# Side-chain preferences of an antibody Fv against a helix-turn-helix protein

The target is a small helix-turn-helix DNA-binding protein. The site considered here spans several of its helices and adjoining loops, and mixes charged side chains with hydrophobic patches and exposed backbone.

Target sequence: MSESISERVAANVRAEAARAKLSQKHIAVALGLSQSSANRRWLGVTPINVDELYALADSFGVPVTTLLPDDTRARVKSA

Starting antibody Fv, heavy and light variable domains: VH: QITLKESGPTLVKPTQTLTLTCTFSGFSVSATNFRASWIRQPPGKALEWLALILFDDTKRNNPSLKSRLTVTKDTSKNQVVLTMTNMDPVDTATYYCARMSVSRNKYYWGQGTLVTVSS VL: DIQMTQSPSSLSTSVGDRVTITCRASQGIRSYFAWYQQKPGKAPKLLIYEASSLASGVASRFSGSGSGTDFTFTISSLQPEDVATYFCQQYYKYLYTFGQGTKLEIK

Structure prediction before any mutation:
């Protein structure tokens, strides 16, 4: 299986949305995107950018590193 | 600078309805990354999570209290409001509002307000 | 509900000693887990999130480890200002729940 990093991030986003019981509509609003644009990110067709990733992490109530493909490493962001 | 301040009565009689307001400064309750929680702590006891509200009015209430709790936003006043019906002396606690931004490792808590329920 | 069981409920030790507090979740929560410090009359302060990540501005003597169900909090060398109650918390699933707390005192 040849998954891009964007596809792996999208899979983690789908998993976190399921855990938090949040819909694709919630995701679209959180990203400030149309349903179709959000769906492309949801499916991993269009990469999720850094600003979008932080918006999603806030919505899910998790660190942004949870959404990255290598979720075993903690990342501490400097203020 | 983001600050949160709880306001409301400090003394409530049994059966009355409690209304607490959390006022946000330095952050909009309309932001698409907004989330807020209400948490209480009875004297000498563990913290107890009460409710969560997200930017799109998605709400989660503690199931043991859900029929008694209402959480709302007032975007015109930049506030989150907790209403809790049928107060009882066992509900005596310090009530906190909090904005938890785990994605940025920043948690903002209000100072808390002690609510005493007694005759 | 996911129950969080802390041990010990209280601990009295000396300045400079290593302090260890444990917390067990009643089901797997991966690393959706945090440690808080609370001093009398104050709101809780976040120390550690994601089980092991140090929160901004928190001293390096504090650390956390674990995943799944078993979590450990350590103060490598106890300081006088560390006298407080410490709480664990899971944020894996709604309803978020807290441990009952560990009261830490200096002998």
């Amino acid at each position: 299986m040849s998954e891009s990093i964007s596809e792996r991030v999208a899979a983690n986003v789908r998993a976190e949305a399921a855990r938090a019981k949040l819909s694709q509509k919630h995701i679209a609003v959180a990203l400030g995107l149309s349903q179709s644009s959000a769906n492309r990110r949801w499916l991993g067709v269009t990469p999720i950018n850094v600003d979008e990733l932080y918006a999603l992490a806030d919505s899910f109530g998790v660190p942004v590193t949870t959404l990255l493909p290598d979720d075993t490493r903690a990342r501490v962001k400097s203020a | 600078q983001i600050t949160l301040k709880e306001s409301g009565p400090t003394l409530v009689k049994p059966t009355q309805t409690l209304t607490l307001t959390c006022t946000f400064s330095g952050f909009s309750v309309s932001a698409t990354n907004f989330r807020a929680s209400w948490i209480r702590q009875p004297p000498g006891k563990a913290l107890e999570w009460l409710a969560l509200i997200l930017f799109d009015d998605t709400k989660r209430n503690n199931p043991s209290l859900k029929s008694r709790l209402t959480v709302t936003k007032d975007t015109s006043k930049n506030q989150v409001v907790l209403t809790m019906t049928n107060m009882d002396p066992v509900d005596t606690a310090t009530y906190y509002c909090a904005r938890m931004s785990v994605s940025r490792n920043k948690y903002y808590w209000g100072q808390g307000t002690l609510v005493t329920v007694s005759s | 509900d996911i129950q969080m069981t802390q041990s010990p409920s209280s601990l009295s030790t000396s300045v400079g000693d290593r302090v260890t507090i444990t917390c067990r979740a009643s089901q797997g929560i991966r690393s959706y887990f945090a440690w808080y410090q609370q001093k009398p009359g104050k709101a809780p302060k976040l120390l550690i999130y994601e089980a092991s990540s140090l929160a901004s501005g928190v001293a390096s003597r504090f650390s956390g480890s674990g995943s799944g169900t078993d979590f450990t909090f350590t103060i490598s060398s106890l300081q006088p200002e560390d006298v407080a109650t410490y709480f664990c918390q899971q944020y894996y699933k709604y309803l978020y729940t807290f441990g009952q707390g560990t009261k830490l005192e200096i002998k």

Residues are numbered sequentially along each chain, without an antibody numbering scheme. Nothing here is measured experimentally; all structures and binding effects are computational predictions.

In the starting complex, heavy CDR-H2 covers target Leu22, His26, Val29 and Ala30, while CDR-H1 and CDR-H3 converge on target Asp58. The light chain meets target Glu16, Arg19 and the stretch around Pro63. Each mutant is made from, and compared with, the best design so far, called the current lead.

## 1. Heavy position 106

Relative to the starting design, mutating heavy lysine 106 to isoleucine is predicted to weaken the association greatly. The lysine, in CDR-H3, has no persistent target contact, and the mutant cannot be placed reliably, so contacts do not explain the loss. A β-branched hydrophobic residue may disturb a loop suited to a flexible, charged one. The lysine is retained.

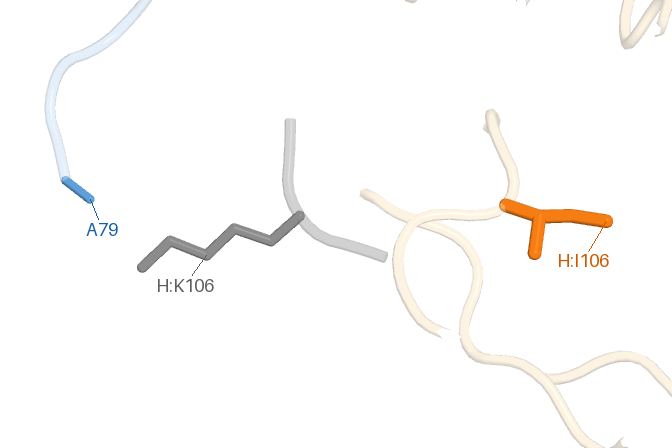
Heavy lysine 106 (gray) to isoleucine (orange), with target Ala79 (blue) and the mutant superimposed on the earlier pose. Here and below, any dashes link polar atoms that lie close in one sampled model; the text goes by what most predictions agree on, which may be fewer bonds.

## 2. Heavy position 106 and light position 50

For heavy lysine 106 to leucine with light glutamate 50 to phenylalanine, the predicted outcome is a loss of affinity. Light Glu50 rests against target Pro63 and hydrogen-bonds to Thr65, a bond that a phenyl ring cannot make. The mutant's binding geometry is uncertain, and either mutation could be responsible, although a hydrophobic residue at heavy 106 again accompanies a decline. Neither is kept.

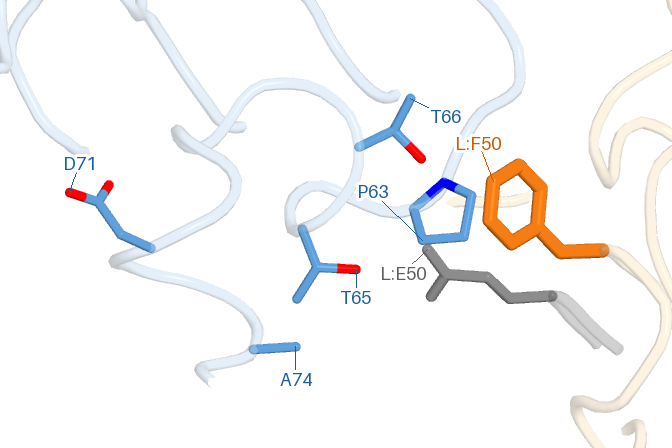
Light glutamate 50 to phenylalanine, with target Pro63, Thr65, Thr66, Asp71 and Ala74.

## 3. Light position 91

Modelled binding after mutating light tyrosine 91 to histidine is about the same. The tyrosine, in CDR-L3, only grazes target Arg19, Gly61 and Pro63, and the smaller histidine makes no lasting contact. Elsewhere, heavy Leu54 loses its packing against target Leu22 and His26, as does heavy Val102 against target Pro63, without evident cost. The tyrosine ring seems to contribute little, and the current lead stands.

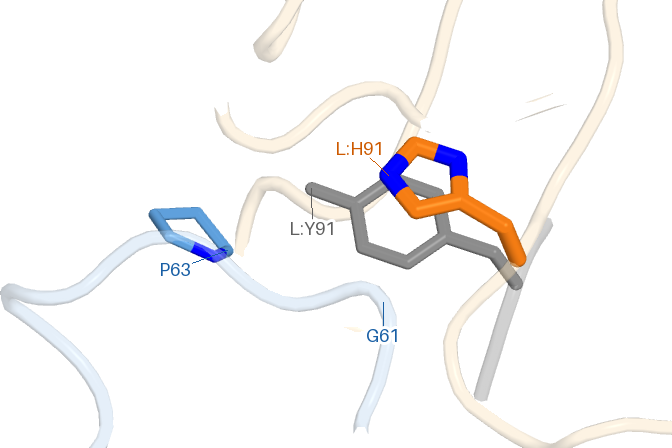
Light tyrosine 91 to histidine, with target Gly61 and Pro63.

## 4. Heavy position 105 and light position 30

Computationally, the mutant carrying heavy asparagine 105 to leucine and light arginine 30 to serine binds comparably to the current lead. Neither residue at heavy 105 engages the target steadily, while the serine gives up the arginine's salt bridge to target Glu16. Light Glu50 gains a hydrogen bond to target Thr66, and heavy Ser103 loses its backbone bond to target Val62.

The salt bridge appears dispensable in this combination, perhaps because water competes well for both charges. The mutations are not carried forward.

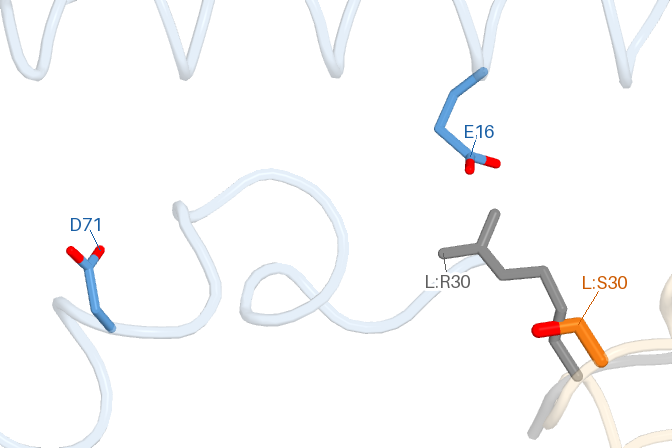
Light arginine 30 to serine, with target Glu16 and Asp71.

## 5. Heavy position 35 and light position 32

Mutating heavy arginine 35 to tyrosine and light tyrosine 32 to isoleucine is expected to make the Fv bind far worse. Heavy Arg35 hydrogen-bonds to the backbone of target Asp58 and Ser59. Light Tyr32 hydrogen-bonds to target Glu16 and lies against Glu16, Arg19, Val62 and Thr66.

No dependable complex emerges for the mutant. Isoleucine lacks tyrosine's hydroxyl and broad ring, and tyrosine cannot reproduce arginine's array of hydrogen-bond donors, so either change could account for the decline. Both are discarded.

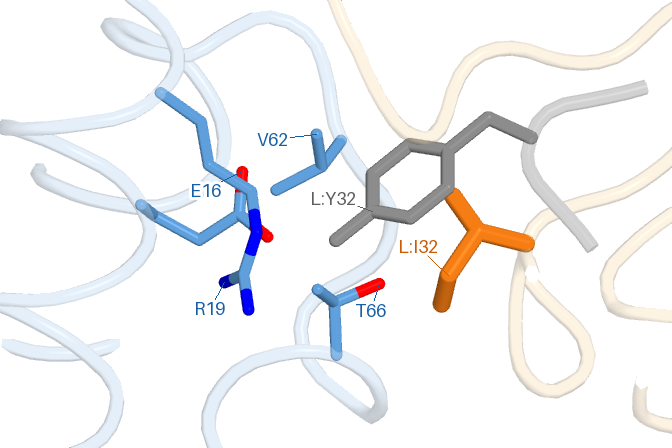
Light tyrosine 32 to isoleucine, with target Glu16, Arg19, Val62 and Thr66.

## 6. Heavy position 58 and light position 92

Relative to the current lead, heavy threonine 58 to isoleucine with light tyrosine 92 to glutamine leaves the predicted association essentially unaltered. Isoleucine settles against target Leu22 and His26, which threonine only brushes. Glutamine loses the tyrosine's packing against target Arg19 but keeps the hydrogen bond, which comes from the light chain's backbone.

In CDR-H3, Ser101 loses its bond to target Asp58, while Ser103 shifts from target Ala57 to Tyr54 and releases the Val62 backbone. These gains and losses may cancel, or each may be small. The lead is unchanged.

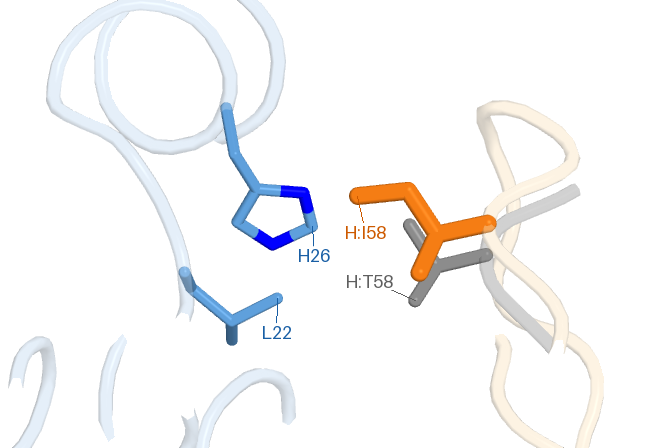
Heavy threonine 58 to isoleucine, with target Leu22 and His26.

## 7. Heavy position 104

For heavy arginine 104 to leucine, the prediction is little or no change in affinity. The arginine lies against target Tyr54 and forms a salt bridge with Asp58, whereas leucine holds neither. Heavy Ser101 and Ser103 also lose their hydrogen bonds to that aspartate, although heavy Val102 now contacts target Ala57 and Asp58. These polar bonds may yield little net energy once the cost of displacing water is paid. The arginine stays.

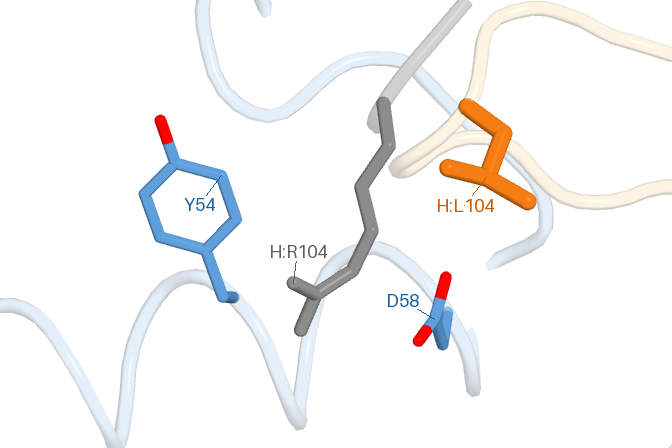
Heavy arginine 104 to leucine, with target Tyr54 and Asp58.

## 8. Heavy position 32 and light position 49

Predicted binding after mutating heavy threonine 32 to aspartate and light tyrosine 49 to serine is much weaker. The threonine touches target Ala30, and the tyrosine, a framework residue, covers target Pro63. The mutant's placement is unresolved. Plausibly, a carboxylate is poorly accommodated beside the alanine, or serine is too small to cover the proline, but the pair does not separate these explanations. Neither mutation is adopted.

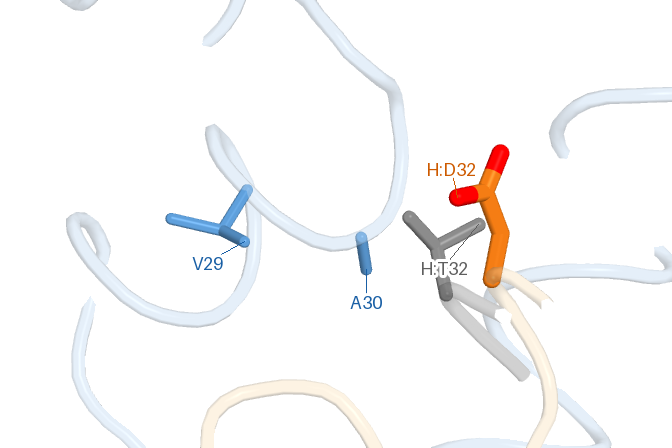
Heavy threonine 32 to aspartate, with target Val29 and Ala30.

## 9. Heavy positions 32 and 54

Computationally, the mutant carrying heavy threonine 32 to asparagine and heavy leucine 54 to tryptophan binds far more favorably than the current lead. Asparagine preserves the contact with target Ala30 and adds a hydrogen bond to its backbone. Tryptophan retains the leucine's packing against target Leu22 and His26, extends to Ser59 and hydrogen-bonds to that residue's backbone. Heavy Arg35 loses its own bond to target Ser59, and light Tyr32 loses contact with target Thr66.

Both new side chains combine packing with a neutral hydrogen-bond donor, which probably suits exposed backbone beside nonpolar surface. Their separate contributions are unknown. This mutant becomes the current lead.

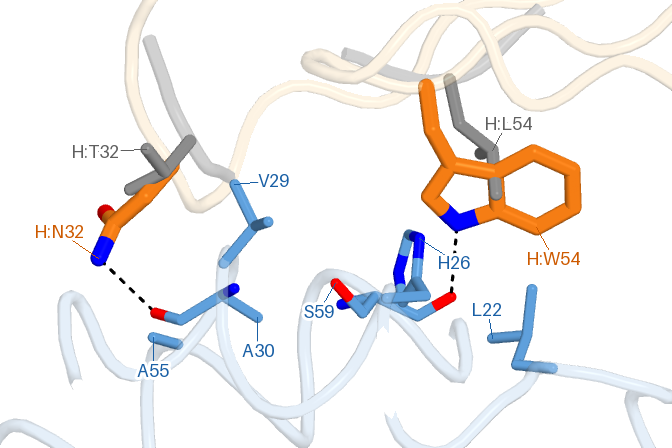
Heavy leucine 54 to tryptophan and heavy threonine 32 to asparagine, with target Leu22, His26, Val29, Ala30, Ala55 and Ser59.

## 10. Heavy position 102

Mutating heavy valine 102 to phenylalanine is predicted to make the Fv bind better. In the lead, the valine meets target Gly61, Val62 and Pro63, whereas the phenylalanine rests on Gly61 alone. Target Asp58 also loses its hydrogen bond with heavy Ser103 and its salt bridge with heavy Arg104.

The contacts do not readily explain the gain, though a flat ring may fit well over the backbone that glycine leaves exposed. The phenylalanine joins the lead.

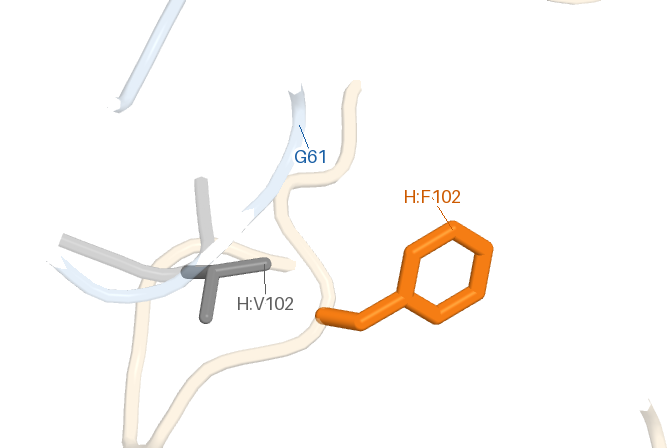
Heavy valine 102 to phenylalanine, with target Gly61 and the earlier binder superimposed on the new pose.

## 11. Heavy position 101 and light position 49

Relative to the current lead, heavy serine 101 to glutamine with light tyrosine 49 to arginine weakens the modelled association. Glutamine, like the serine in this lead, only skims target Asp58. Arginine maintains contact with target Pro63, and light Glu50 gains a hydrogen bond to target Thr65, so no missing contact explains the result.

Aromatic rings stack well on proline, and both mutants that replace light Tyr49 fare worse, but each also carries a second mutation. The pair is set aside.

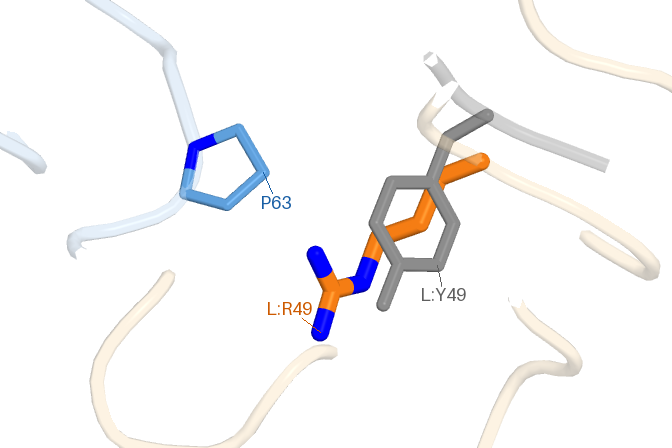
Light tyrosine 49 to arginine, with target Pro63.

## 12. Heavy positions 33 and 103

For heavy asparagine 33 to phenylalanine with heavy serine 103 to tyrosine, the predicted outcome is a large loss of affinity. Phenylalanine presses against target Ala55 and Asp58 but forfeits the asparagine's hydrogen bond to Asp58. The new tyrosine reaches target Tyr54, where the serine in this lead has no stable contact.

Covering a carboxylate with a nonpolar ring while removing its partner is likely to be costly, although crowding at heavy 103 could also contribute. The lead keeps its smaller polar residues.

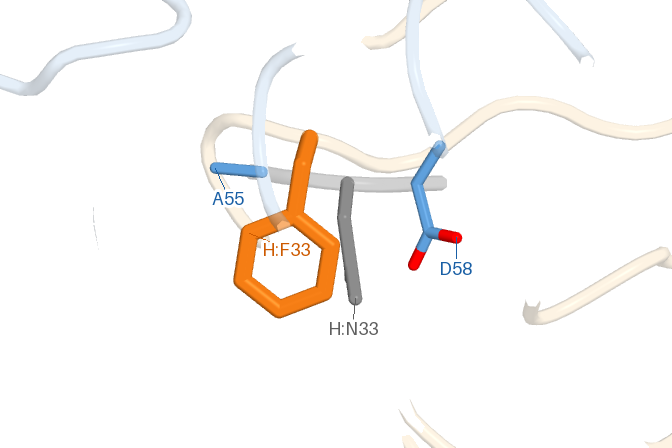
Heavy asparagine 33 to phenylalanine, with target Ala55 and Asp58.

## 13. Heavy position 58

Computed binding after mutating heavy threonine 58 to isoleucine, this time alone, is about the same. As in mutant 6, a glancing approach to target Leu22 and His26 becomes definite packing, now without changes elsewhere. Extra hydrophobic contact from this position appears to add little, whether heavy 54 is leucine or tryptophan. The threonine remains.

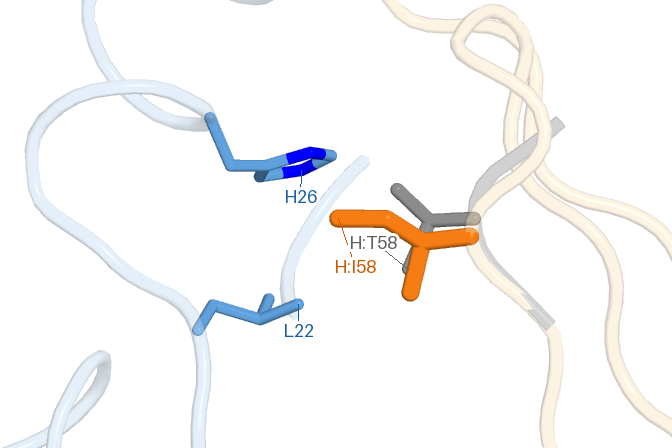
Heavy threonine 58 to isoleucine, beside target Leu22 and His26.

## 14. Heavy position 106 and light position 95

Computationally, the mutant carrying heavy lysine 106 to arginine and light leucine 95 to proline binds more favorably than the current lead. Neither position contacts the target consistently, before or after. However, heavy Ser101 and Ser103 regain hydrogen bonds to target Asp58, and heavy Arg104 regains its salt bridge, while heavy Arg60 loses a bond to the backbone of target Ala20.

The effect is presumably indirect. Arginine preserves the positive charge that isoleucine and leucine remove, and proline may stiffen CDR-L3, but neither can be credited alone. Both enter the lead.

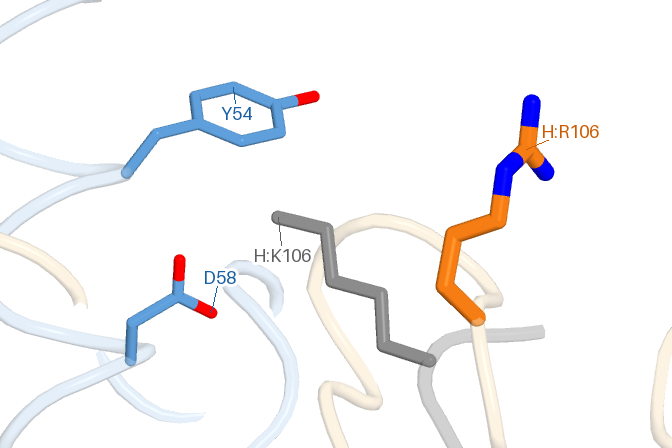
Heavy lysine 106 to arginine, with target Tyr54 and Asp58.

## 15. Heavy position 56

Mutating heavy aspartate 56 to glutamine is expected to make the Fv bind far worse. The aspartate sits against target His26 and hydrogen-bonds to it, while the longer, neutral glutamine merely brushes target Val29. Heavy Phe55 also loses contact with target His26 and Ala30, and heavy Asn32 loses its bond to the Ala30 backbone.

New contacts from heavy Arg35 to target Phe60 and Gly61, and from the heavy Phe102 backbone to target Asp58, do not compensate. The short carboxylate probably anchors CDR-H2 so that its neighbors can engage, and it is retained.

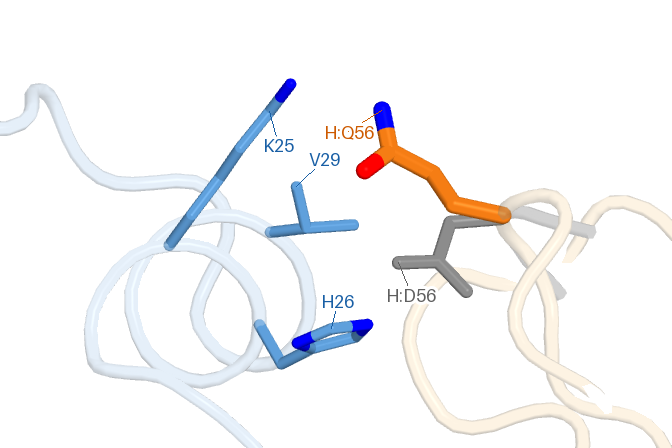
Heavy aspartate 56 to glutamine, with target Lys25, His26 and Val29.

## The resulting design and the target's preferences

The best design overall is mutant 14, predicted to bind far better than the start and modelled with a confident interface. It carries heavy Asn32, Trp54, Phe102 and Arg106, together with light Pro95.

Final sequence: VH: QITLKESGPTLVKPTQTLTLTCTFSGFSVSANNFRASWIRQPPGKALEWLALIWFDDTKRNNPSLKSRLTVTKDTSKNQVVLTMTNMDPVDTATYYCARMSFSRNRYYWGQGTLVTVSS VL: DIQMTQSPSSLSTSVGDRVTITCRASQGIRSYFAWYQQKPGKAPKLLIYEASSLASGVASRFSGSGSGTDFTFTISSLQPEDVATYFCQQYYKYPYTFGQGTKLEIK

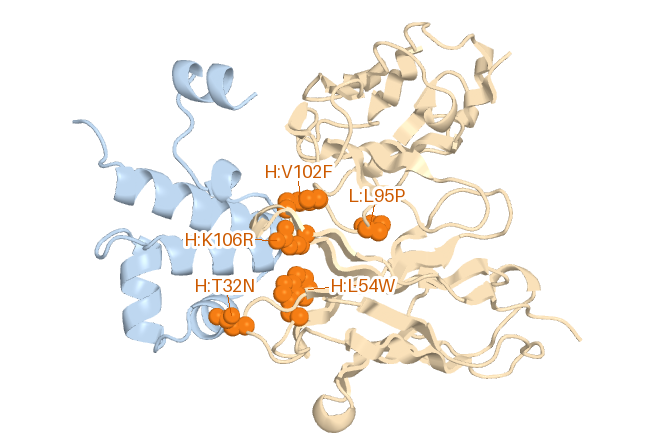
The final complex, with the target in pale blue, the binder in pale orange and side chains that differ from the start as orange spheres.

On the target surface from Leu22 to Ala30, the predictions favor aromatic packing from heavy Trp54 and Phe55, with a short acidic residue at heavy 56 to hold target His26. They also favor neutral donors to the target backbone, supplied jointly by heavy Asn32 and Trp54, and an aromatic ring at heavy 102 over target Gly61.

Paired mutations give more tentative support for small polar residues at heavy 33 and 103 beside target Asp58, and for arginine at heavy 35. The same holds for light Tyr32 against target Glu16 and Arg19, light Tyr49 and Glu50 around target Pro63, and proline at light 95. Heavy 106 appears to prefer a basic residue despite lacking a steady contact.

The predictions argue against hydrophobic residues at heavy 106, glutamine at heavy 56, and bulky rings at heavy 33 and 103 together. They show little return from extra packing at heavy 58 or from the salt bridges at heavy 104 and light 30. Overall, they favor aromatic surfaces supported by well-placed hydrogen bonds.